# Shaping a minibinder for an Amycolatopsis DUF1508 protein

The target is a DUF1508 domain-containing protein from Amycolatopsis.

Target sequence: MARTPRFQLVDSANGTRWRLLGGNNLSLGGSAGTFRDATECAGAILRLRATVAGLTAEFSHTSGGSWRWLLYADAELVAVAGRGYGRKVEARQGLDRFRAAVPVAGLPGEERIADWRTKYRMDTRPGSR

Starting binder: HLSPEELREAMPILLQAALGGLRSEEEKEKIYDRIEKVVPEEYIRKFLELMERLEREGEEAAEEIFREFEEVLRKIKEALAQ

Predicted starting complex, target first:
Amino acid sequence: MARTPRFQLVDSANGTRWRLLGGNNLSLGGSAGTFRDATECAGAILRLRATVAGLTAEFSHTSGGSWRWLLYADAELVAVAGRGYGRKVEARQGLDRFRAAVPVAGLPGEERIADWRTKYRMDTRPGSR
Amino acid sequence: HLSPEELREAMPILLQAALGGLRSEEEKEKIYDRIEKVVPEEYIRKFLELMERLEREGEEAAEEIFREFEEVLRKIKEALAQ
Repeated sequence: MARTPRFQLVDSANGTRWRLLGGNNLSLGGSAGTFRDATECAGAILRLRATVAGLTAEFSHTSGGSWRWLLYADAELVAVAGRGYGRKVEARQGLDRFRAAVPVAGLPGEERIADWRTKYRMDTRPGSR
Repeated sequence: HLSPEELREAMPILLQAALGGLRSEEEKEKIYDRIEKVVPEEYIRKFLELMERLEREGEEAAEEIFREFEEVLRKIKEALAQ
């Protein structure tokens, strides 16, 4: 089954955060914290898309024996691994998958809006009507 | 804080967020299905038109377009609440 990465908004009592889903709806990674509103969260997703290749990576080994990757924009933690890994090299491979997915992942709501463009026949094609 | 181009890309995200109370992907899909059933299609078309206008008119019209966008969201919410 083909894997389709996509961003998902996650609402909570403390605000909104994002996560990036891979195949089988498993999280590749997510925002380090929550955002006060959806505009800030949307902006964070878009800035991540623009910058992810250049973010600084660190790897943390938890007391539970797993490794997790962390991504920083300068001194600000912006993204964290969606799961723990048994070895550091596996966490690094997980980070590589996250970085590769970010630029091509679907944005929240984007698929439905694309369906709407088709269903409601908006002029979105070059040289159309 | 968002550029006009970023705002255009964010509009689908903001629509999904504004529907509120969503907890699962399945619930979000159901809300979109309801919008298609109960919301007058003119508001869906207006939402799409505002996205296109933002790309075409850029920063000059962005504040006005965002205000119209918020109004469209309000109409969608009203229709869903009946």

All structures and changes in binding described here come from computation, not from measurement.

## The first helix and the far side of the bundle

Round 1 tries E5Q/E9N/L14F in the binder's first helix. Glu5 has no lasting contact, Glu9 meets target Leu46 and Arg49, and Leu14 rests on target Ala38 and Thr39. How does this compare with the start?

Result: It scores below the start, which remains the working design. Gln5 stays unengaged, Asn9 only grazes target Leu107, and Phe14 keeps just Thr39. Lost packing may be responsible.

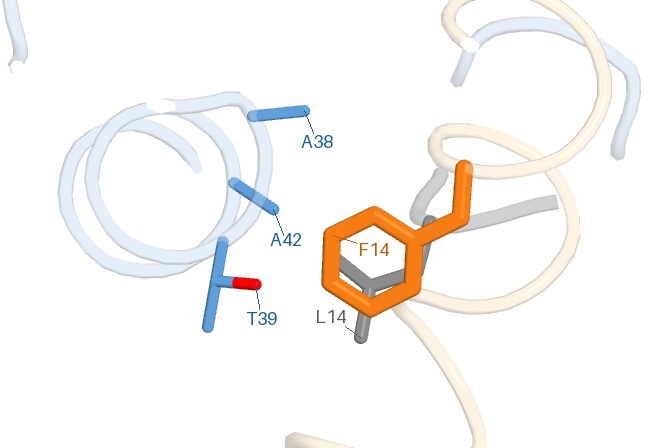
L14F beside target Ala38, Thr39 and Ala42, with the old side chain gray, the new one orange and target residues blue. Dashes in these pictures mark polar contacts in a single prediction; a bond that most other predictions lack is treated as absent in the text.

Round 2 is P12L/E25Y/L48E. Pro12 touches target Ile113, Glu25 bonds with target Arg6 and Gln8, and Leu48 lies against target Trp116, Arg117 and Met122. What follows from changing every helix at once?

Result: The mutations are predicted to be very harmful and are dropped. No reliable pose emerges, so explanations are tentative, but Glu48 would put charge where a hydrocarbon packed.

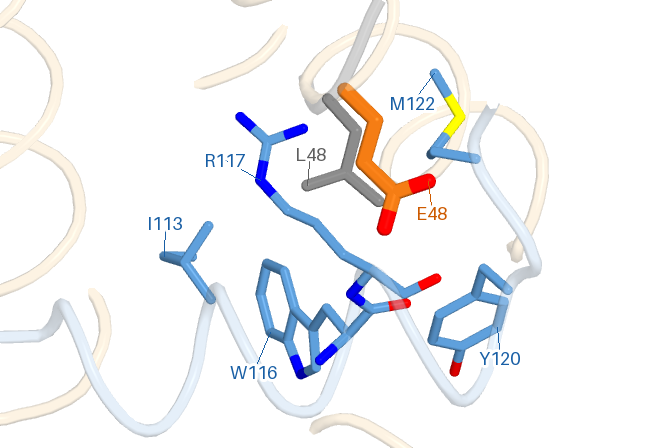
L48E overlaid on the earlier pose, near target Trp116, Arg117 and Met122.

In round 3, I13V/A17Y/L48F, Ile13 starts among target Leu9, Ala42, Leu107 and Pro108, while Ala17 brushes target Leu9 and Ala38. Can these positions and Leu48 take differently sized side chains?

Result: This variant scores far below the working design and cannot be placed with confidence. Shape may matter as well as hydrophobicity, though no single mutation can be blamed.

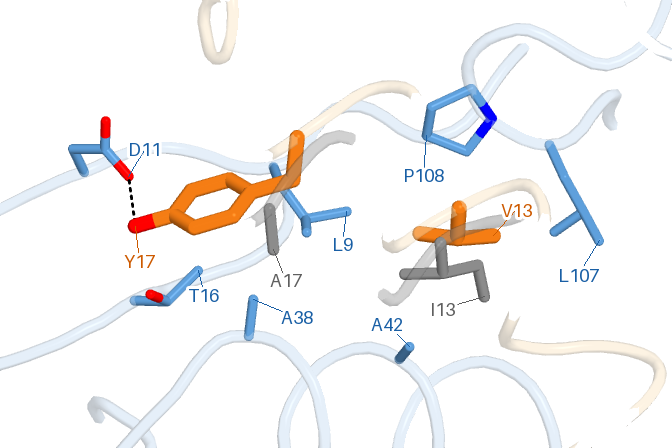
I13V and A17Y among target Leu9, Ala38, Ala42, Leu107 and Pro108.

Round 4 brings E9Q/R23E/M51Q. Glu9 forms a salt bridge with target Arg49, loop residue Arg23 has no steady partner, and Met51 touches target Ile113. What does this polar reshuffle do?

Result: It is predicted to improve binding and becomes the working design. Gln9 gives up the salt bridge but, unlike the shorter asparagine, still packs on target Leu46. Glu23 skims target Gln8, which loses its bond to binder Glu25. Gln51 hydrogen-bonds to target Arg117, one plausible source of the gain.

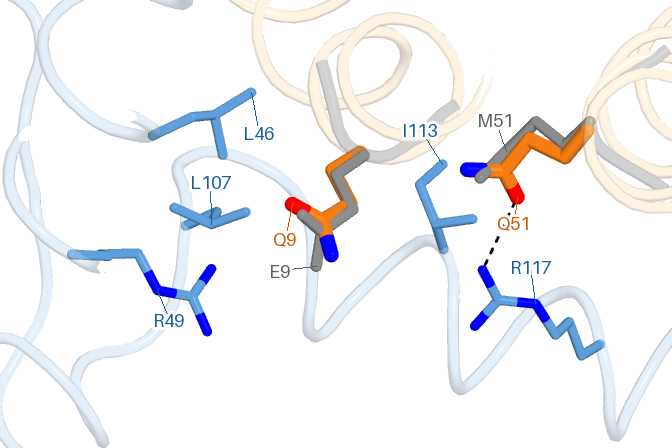
E9Q and M51Q with target Leu46, Arg49, Ile113 and Arg117.

## Around target Pro108, Trp116 and Thr39

Round 5 tests Q16Y/I35V. Gln16 leans on target Pro108, and Ile35 on target Trp116. What happens when one grows and the other shrinks?

Result: A stronger binder is expected, and both mutations are carried forward. Tyr16 spans target Leu9, Pro108 and Gly109, while Val35 still reaches Trp116. The ring's broader coverage probably outweighs a few contacts lost elsewhere.

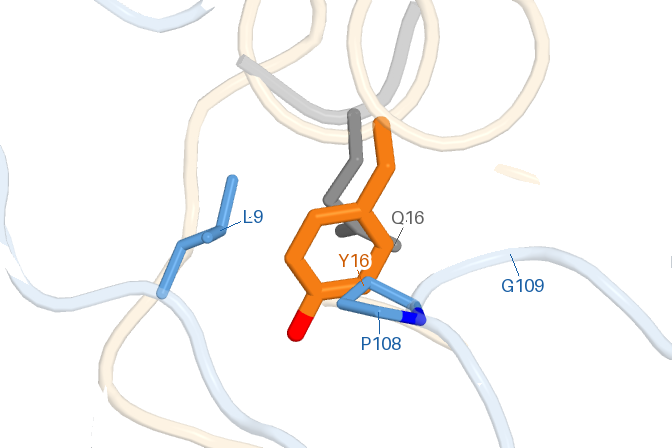
Q16Y next to target Leu9, Pro108 and Gly109.

Round 6 makes L15M/E29N/E36P. Leu15 contacts target Trp116, Glu29 pairs with target Arg112, and Glu36 engages both of these and target Lys119. How does the interface respond?

Result: The set is predicted to impair binding and is discarded. Met15 keeps Trp116, but Asn29 offers Arg112 only a hydrogen bond, and Pro36 merely rests on Lys119. Losing salt bridges is the likely cost, and proline may also strain the helix.

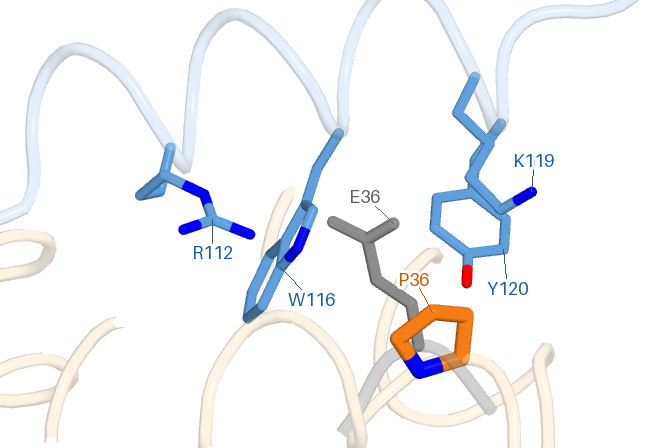
E36P near target Arg112, Trp116 and Lys119.

Round 7 returns to the first helix with A10L/P12S/L14Q. Ala10 skims target Ala42 and Leu46, Pro12 sits on target Ile113, and Leu14 covers target Ala38 and Thr39. Does redistributing the hydrophobic side chains matter?

Result: The variant scores above the working design and replaces it. Leu10 lightly touches target Thr39, Ala42, Gly43 and Leu46, Ser12 makes only glancing contacts, and Gln14 hydrogen-bonds to Thr39. Binder Arg8 also gains a salt bridge to target Glu110. The new polar bonds may help, as may removing proline from a helix.

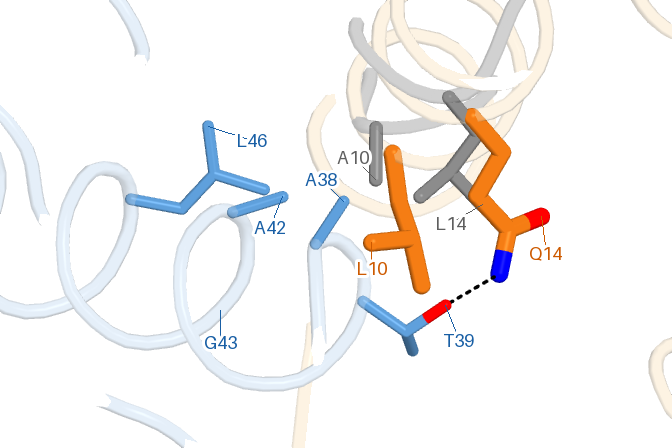
L14Q and A10L along target Ala38, Thr39, Ala42 and Leu46.

Round 8 is Y16L/E25D. Tyr16 covers target Leu9, Pro108 and Gly109, and Glu25 now pairs with target Arg3 and Arg6. Will smaller side chains of related character serve?

Result: A much weaker binder is expected, so the working design stands. Leu16 retains only Pro108, and Asp25 only Arg6. Both positions seem to need reach.

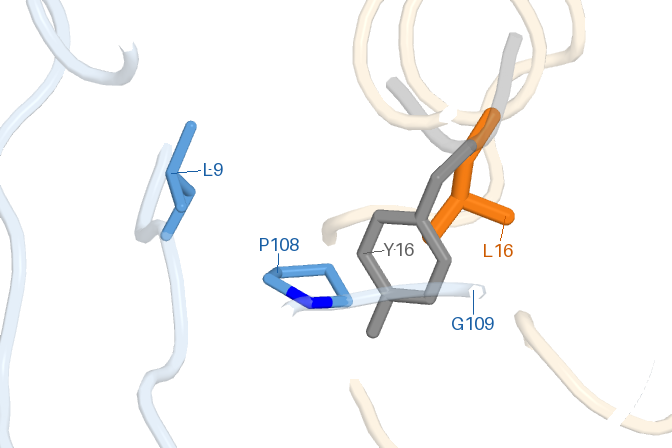
Y16L beside target Leu9, Pro108 and Gly109.

## The target's charged helix

In round 9, R8K/E29Q/L48K, Arg8 begins paired with target Glu110, Glu29 with target Arg112, and Leu48 packed against target Trp116 and Arg117. What does shifting the charges do?

Result: It is predicted to be very harmful and is not kept. No dependable pose is found, as with every variant that replaces Leu48. That suggests leucine fits this site closely, although it never changes alone.

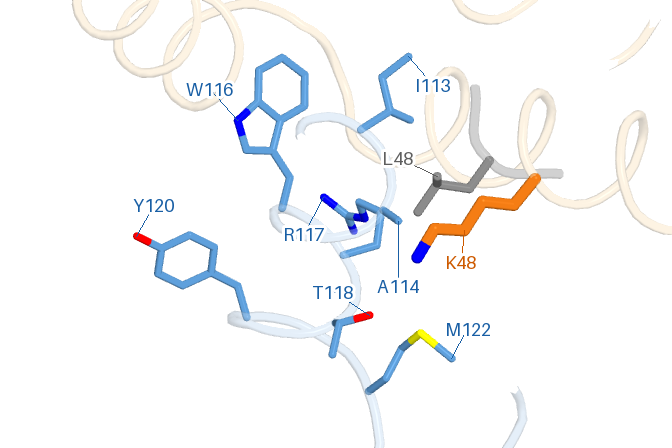
L48K among target Trp116, Arg117, Tyr120 and Met122.

Round 10 combines R8Q/V35W/E36K. Arg8 pairs with target Glu110, Val35 touches target Trp116, and Glu36 bridges target Arg112 and Lys119. How does a larger ring fare alongside altered charges?

Result: The combination scores far below the working design and is set aside. Trp35 packs on Trp116, but Gln8 and Lys36 find no steady partner, and binder Glu29 loses Arg112. Lysine is probably repelled by this positive patch.

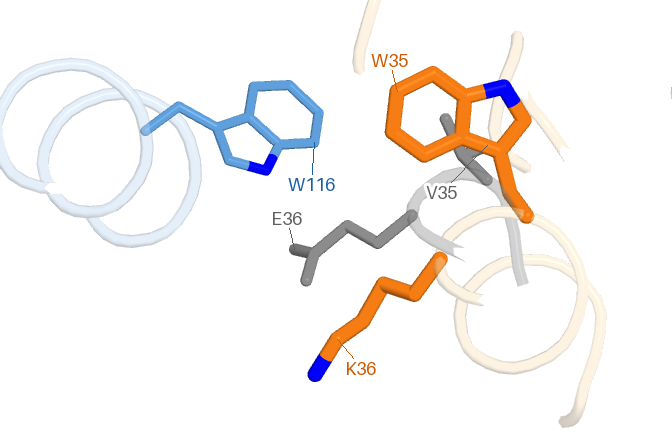
E36K and V35W at target Trp116, with the old binder superimposed on the new pose.

## The first helix and the loop after it

Round 11 tries Q9A/L10A/L22I. Gln9 packs on target Leu46 and Leu107, Leu10 brushes the target helix around Ala42, and Leu22 lies on target Leu9 and Asp11. How much do these modest contacts count?

Result: The mutations are predicted to impair binding severely and are left behind. Ala9 barely reaches its neighbours, Ala10 and Ile22 disengage, and binder Arg8 loses target Glu110. Small contacts apparently add up.

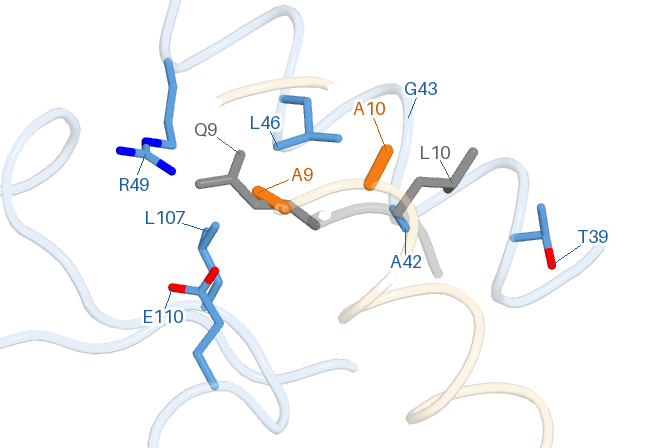
Q9A and L10A facing target Ala42, Leu46 and Leu107.

Round 12 is R8A/L10A/Y16F. It removes the charge paired with target Glu110, trims the leucine near target Leu46, and takes the hydroxyl off the ring covering target Leu9, Pro108 and Gly109. What is the net effect?

Result: This is expected to be a far weaker binder, and the working design is unchanged. Ala8 loses contact, Ala10 just grazes Leu46, and Phe16 misses Leu9. A new salt bridge from binder Glu55 to target Arg117 seems not to compensate.

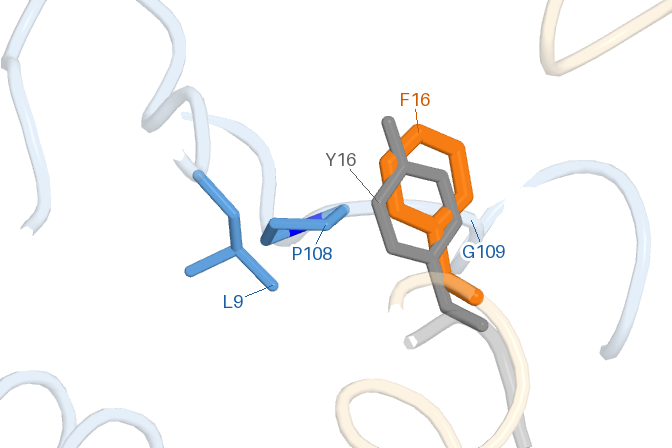
Y16F with target Leu9, Pro108 and Gly109.

Round 13 makes L22M/E29S/Y32L. Leu22 touches target Leu9 and Asp11, Glu29 holds target Arg112, and Tyr32 lies across Arg112 and target Trp116. Can other side chains do these jobs?

Result: The variant scores well below the working design and is dropped. Met22 and Leu32 keep the same partners, and Ser29 hydrogen-bonds to Arg112 without a salt bridge. Binder Arg8 and Gln51 lose their polar bonds too, so the cost may be spread widely.

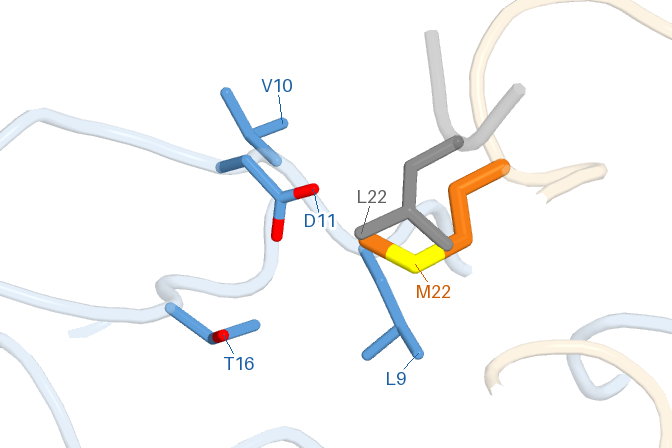
L22M against target Leu9 and Asp11.

## Between target Leu46 and Lys119

Round 14 tests Q9Y/D33Q/E36T. Gln9 sits on target Leu46 and Leu107, while Asp33 and Glu36 pair with target Arg112, and Glu36 also with target Lys119. What comes of adding a ring and removing acids?

Result: The trade is predicted to be strongly harmful and is not adopted. Tyr9 adds target Ala42 and Pro108, but Gln33 disengages, and Thr36 touches target Trp116 and Lys119 without salt bridges. Extra packing seems a poor substitute for charge pairing.

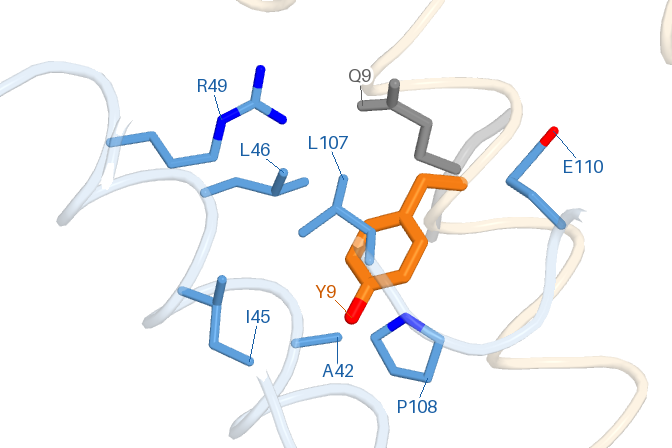
Q9Y among target Ala42, Leu46, Leu107 and Pro108.

In round 15, E23Y/E36R/I44L, Glu23 starts barely touching target Gln8 and Asp11, Glu36 pairs with target Arg112 and Lys119, and Ile44 packs on target Trp116 and Tyr120. Where does a reversed charge lead?

Result: Binding is predicted to be greatly impaired, so the working design stays. Tyr23 makes a backbone hydrogen bond with Arg112, Leu44 keeps its partners, and Arg36 pairs with target Asp123. That bridge probably cannot replace what glutamate provided.

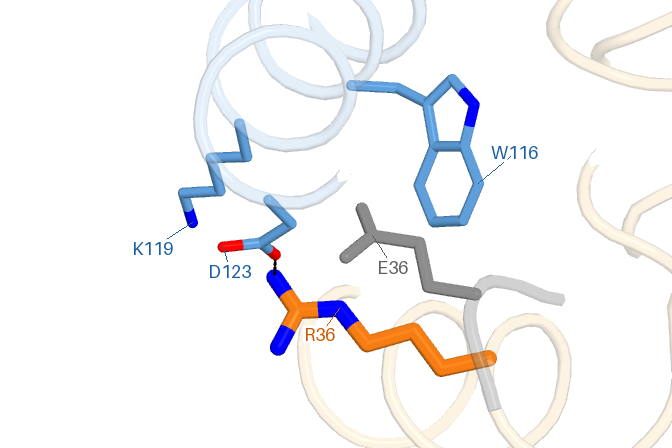
E36R near target Trp116, Lys119 and Asp123, with the old binder superimposed on the new pose.

Round 16 brings L10F/E23Q/V35E. Leu10 lightly contacts the target from Thr39 to Leu46, Glu23 skims target Gln8 and Asp11, and Val35 rests on target Trp116. How do a ring and a relocated acid compare?

Result: The variant scores far below the working design and is discarded. Phe10 packs more firmly, Gln23 disengages, and Glu35 pairs with target Arg112. However, binder positions 32 and 35 both leave Trp116, and binder Arg8 loses target Glu110, which may outweigh the gains.

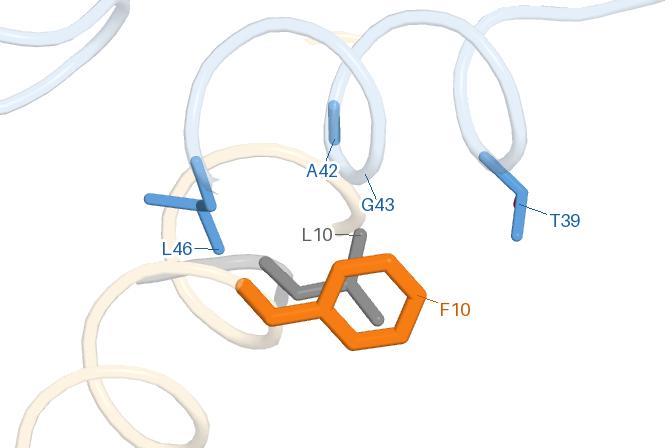
L10F over target Thr39, Ala42, Gly43 and Leu46.

Round 17 is Q14Y/Y16W/E23N. Gln14 hydrogen-bonds to target Thr39, Tyr16 covers target Leu9, Pro108 and Gly109, and Glu23 lies near target Asp11. What does more aromatic surface do?

Result: A much weaker binder is expected, and the mutations are not kept. Tyr14 packs on Thr39 without the hydrogen bond, Asn23 rests on Asp11, and Trp16 leaves Leu9 and Pro108 for target Ile113 and Trp116. Every replacement for Tyr16 loses Leu9, suggesting that contact matters.

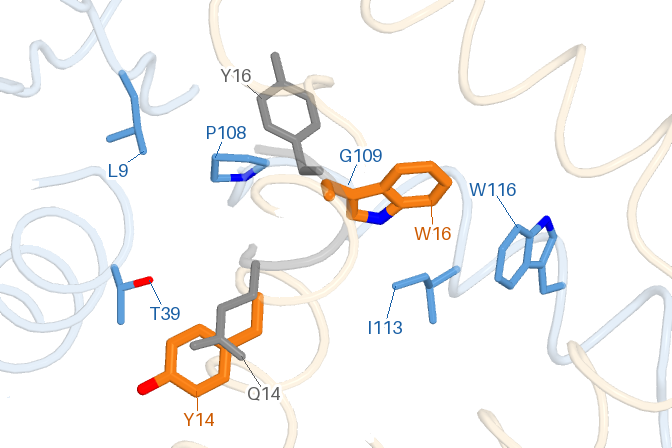
Y16W and Q14Y with target Leu9, Thr39, Pro108, Ile113 and Trp116.

## The whole interface

The best design comes from round 7 and carries E9Q/A10L/P12S/L14Q/Q16Y/R23E/I35V/M51Q. It scores far above the start, with a confidently predicted interface.

Final binder: HLSPEELRQLMSIQLYAALGGLESEEEKEKIYDRVEKVVPEEYIRKFLELQERLEREGEEAAEEIFREFEEVLRKIKEALAQ

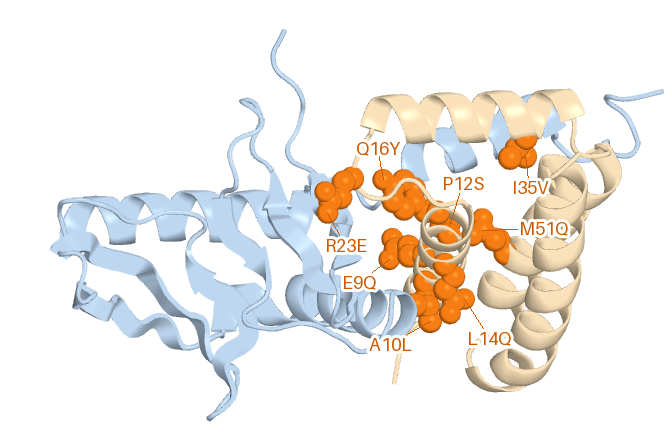
The final complex, with the target pale blue, the binder pale orange and side chains that differ from the start as orange spheres.

Because mutations came in groups, each position's role is an inference. The predictions favor a hydrophobic cradle around target Trp116, built from binder Leu15, Tyr32, Val35, Ile44, Phe47 and Leu48. Around it they favor matched charges: binder Glu29, Asp33 and Glu36 for target Arg112, Glu36 for target Lys119, Glu25 for target Arg3 and Arg6, and Arg8 for target Glu110.

Elsewhere, they favor binder Tyr16 across target Leu9 and Pro108, Ile13 against target Ala42, leucines at 10 and 22, and glutamines at 9, 14 and 51 for target Leu46, Thr39 and Arg117 respectively. They argue against replacing Leu48, neutralizing or reversing the acids facing Arg112, and adding rings at binder positions 9, 10, 14 or 35 simply to gain contact.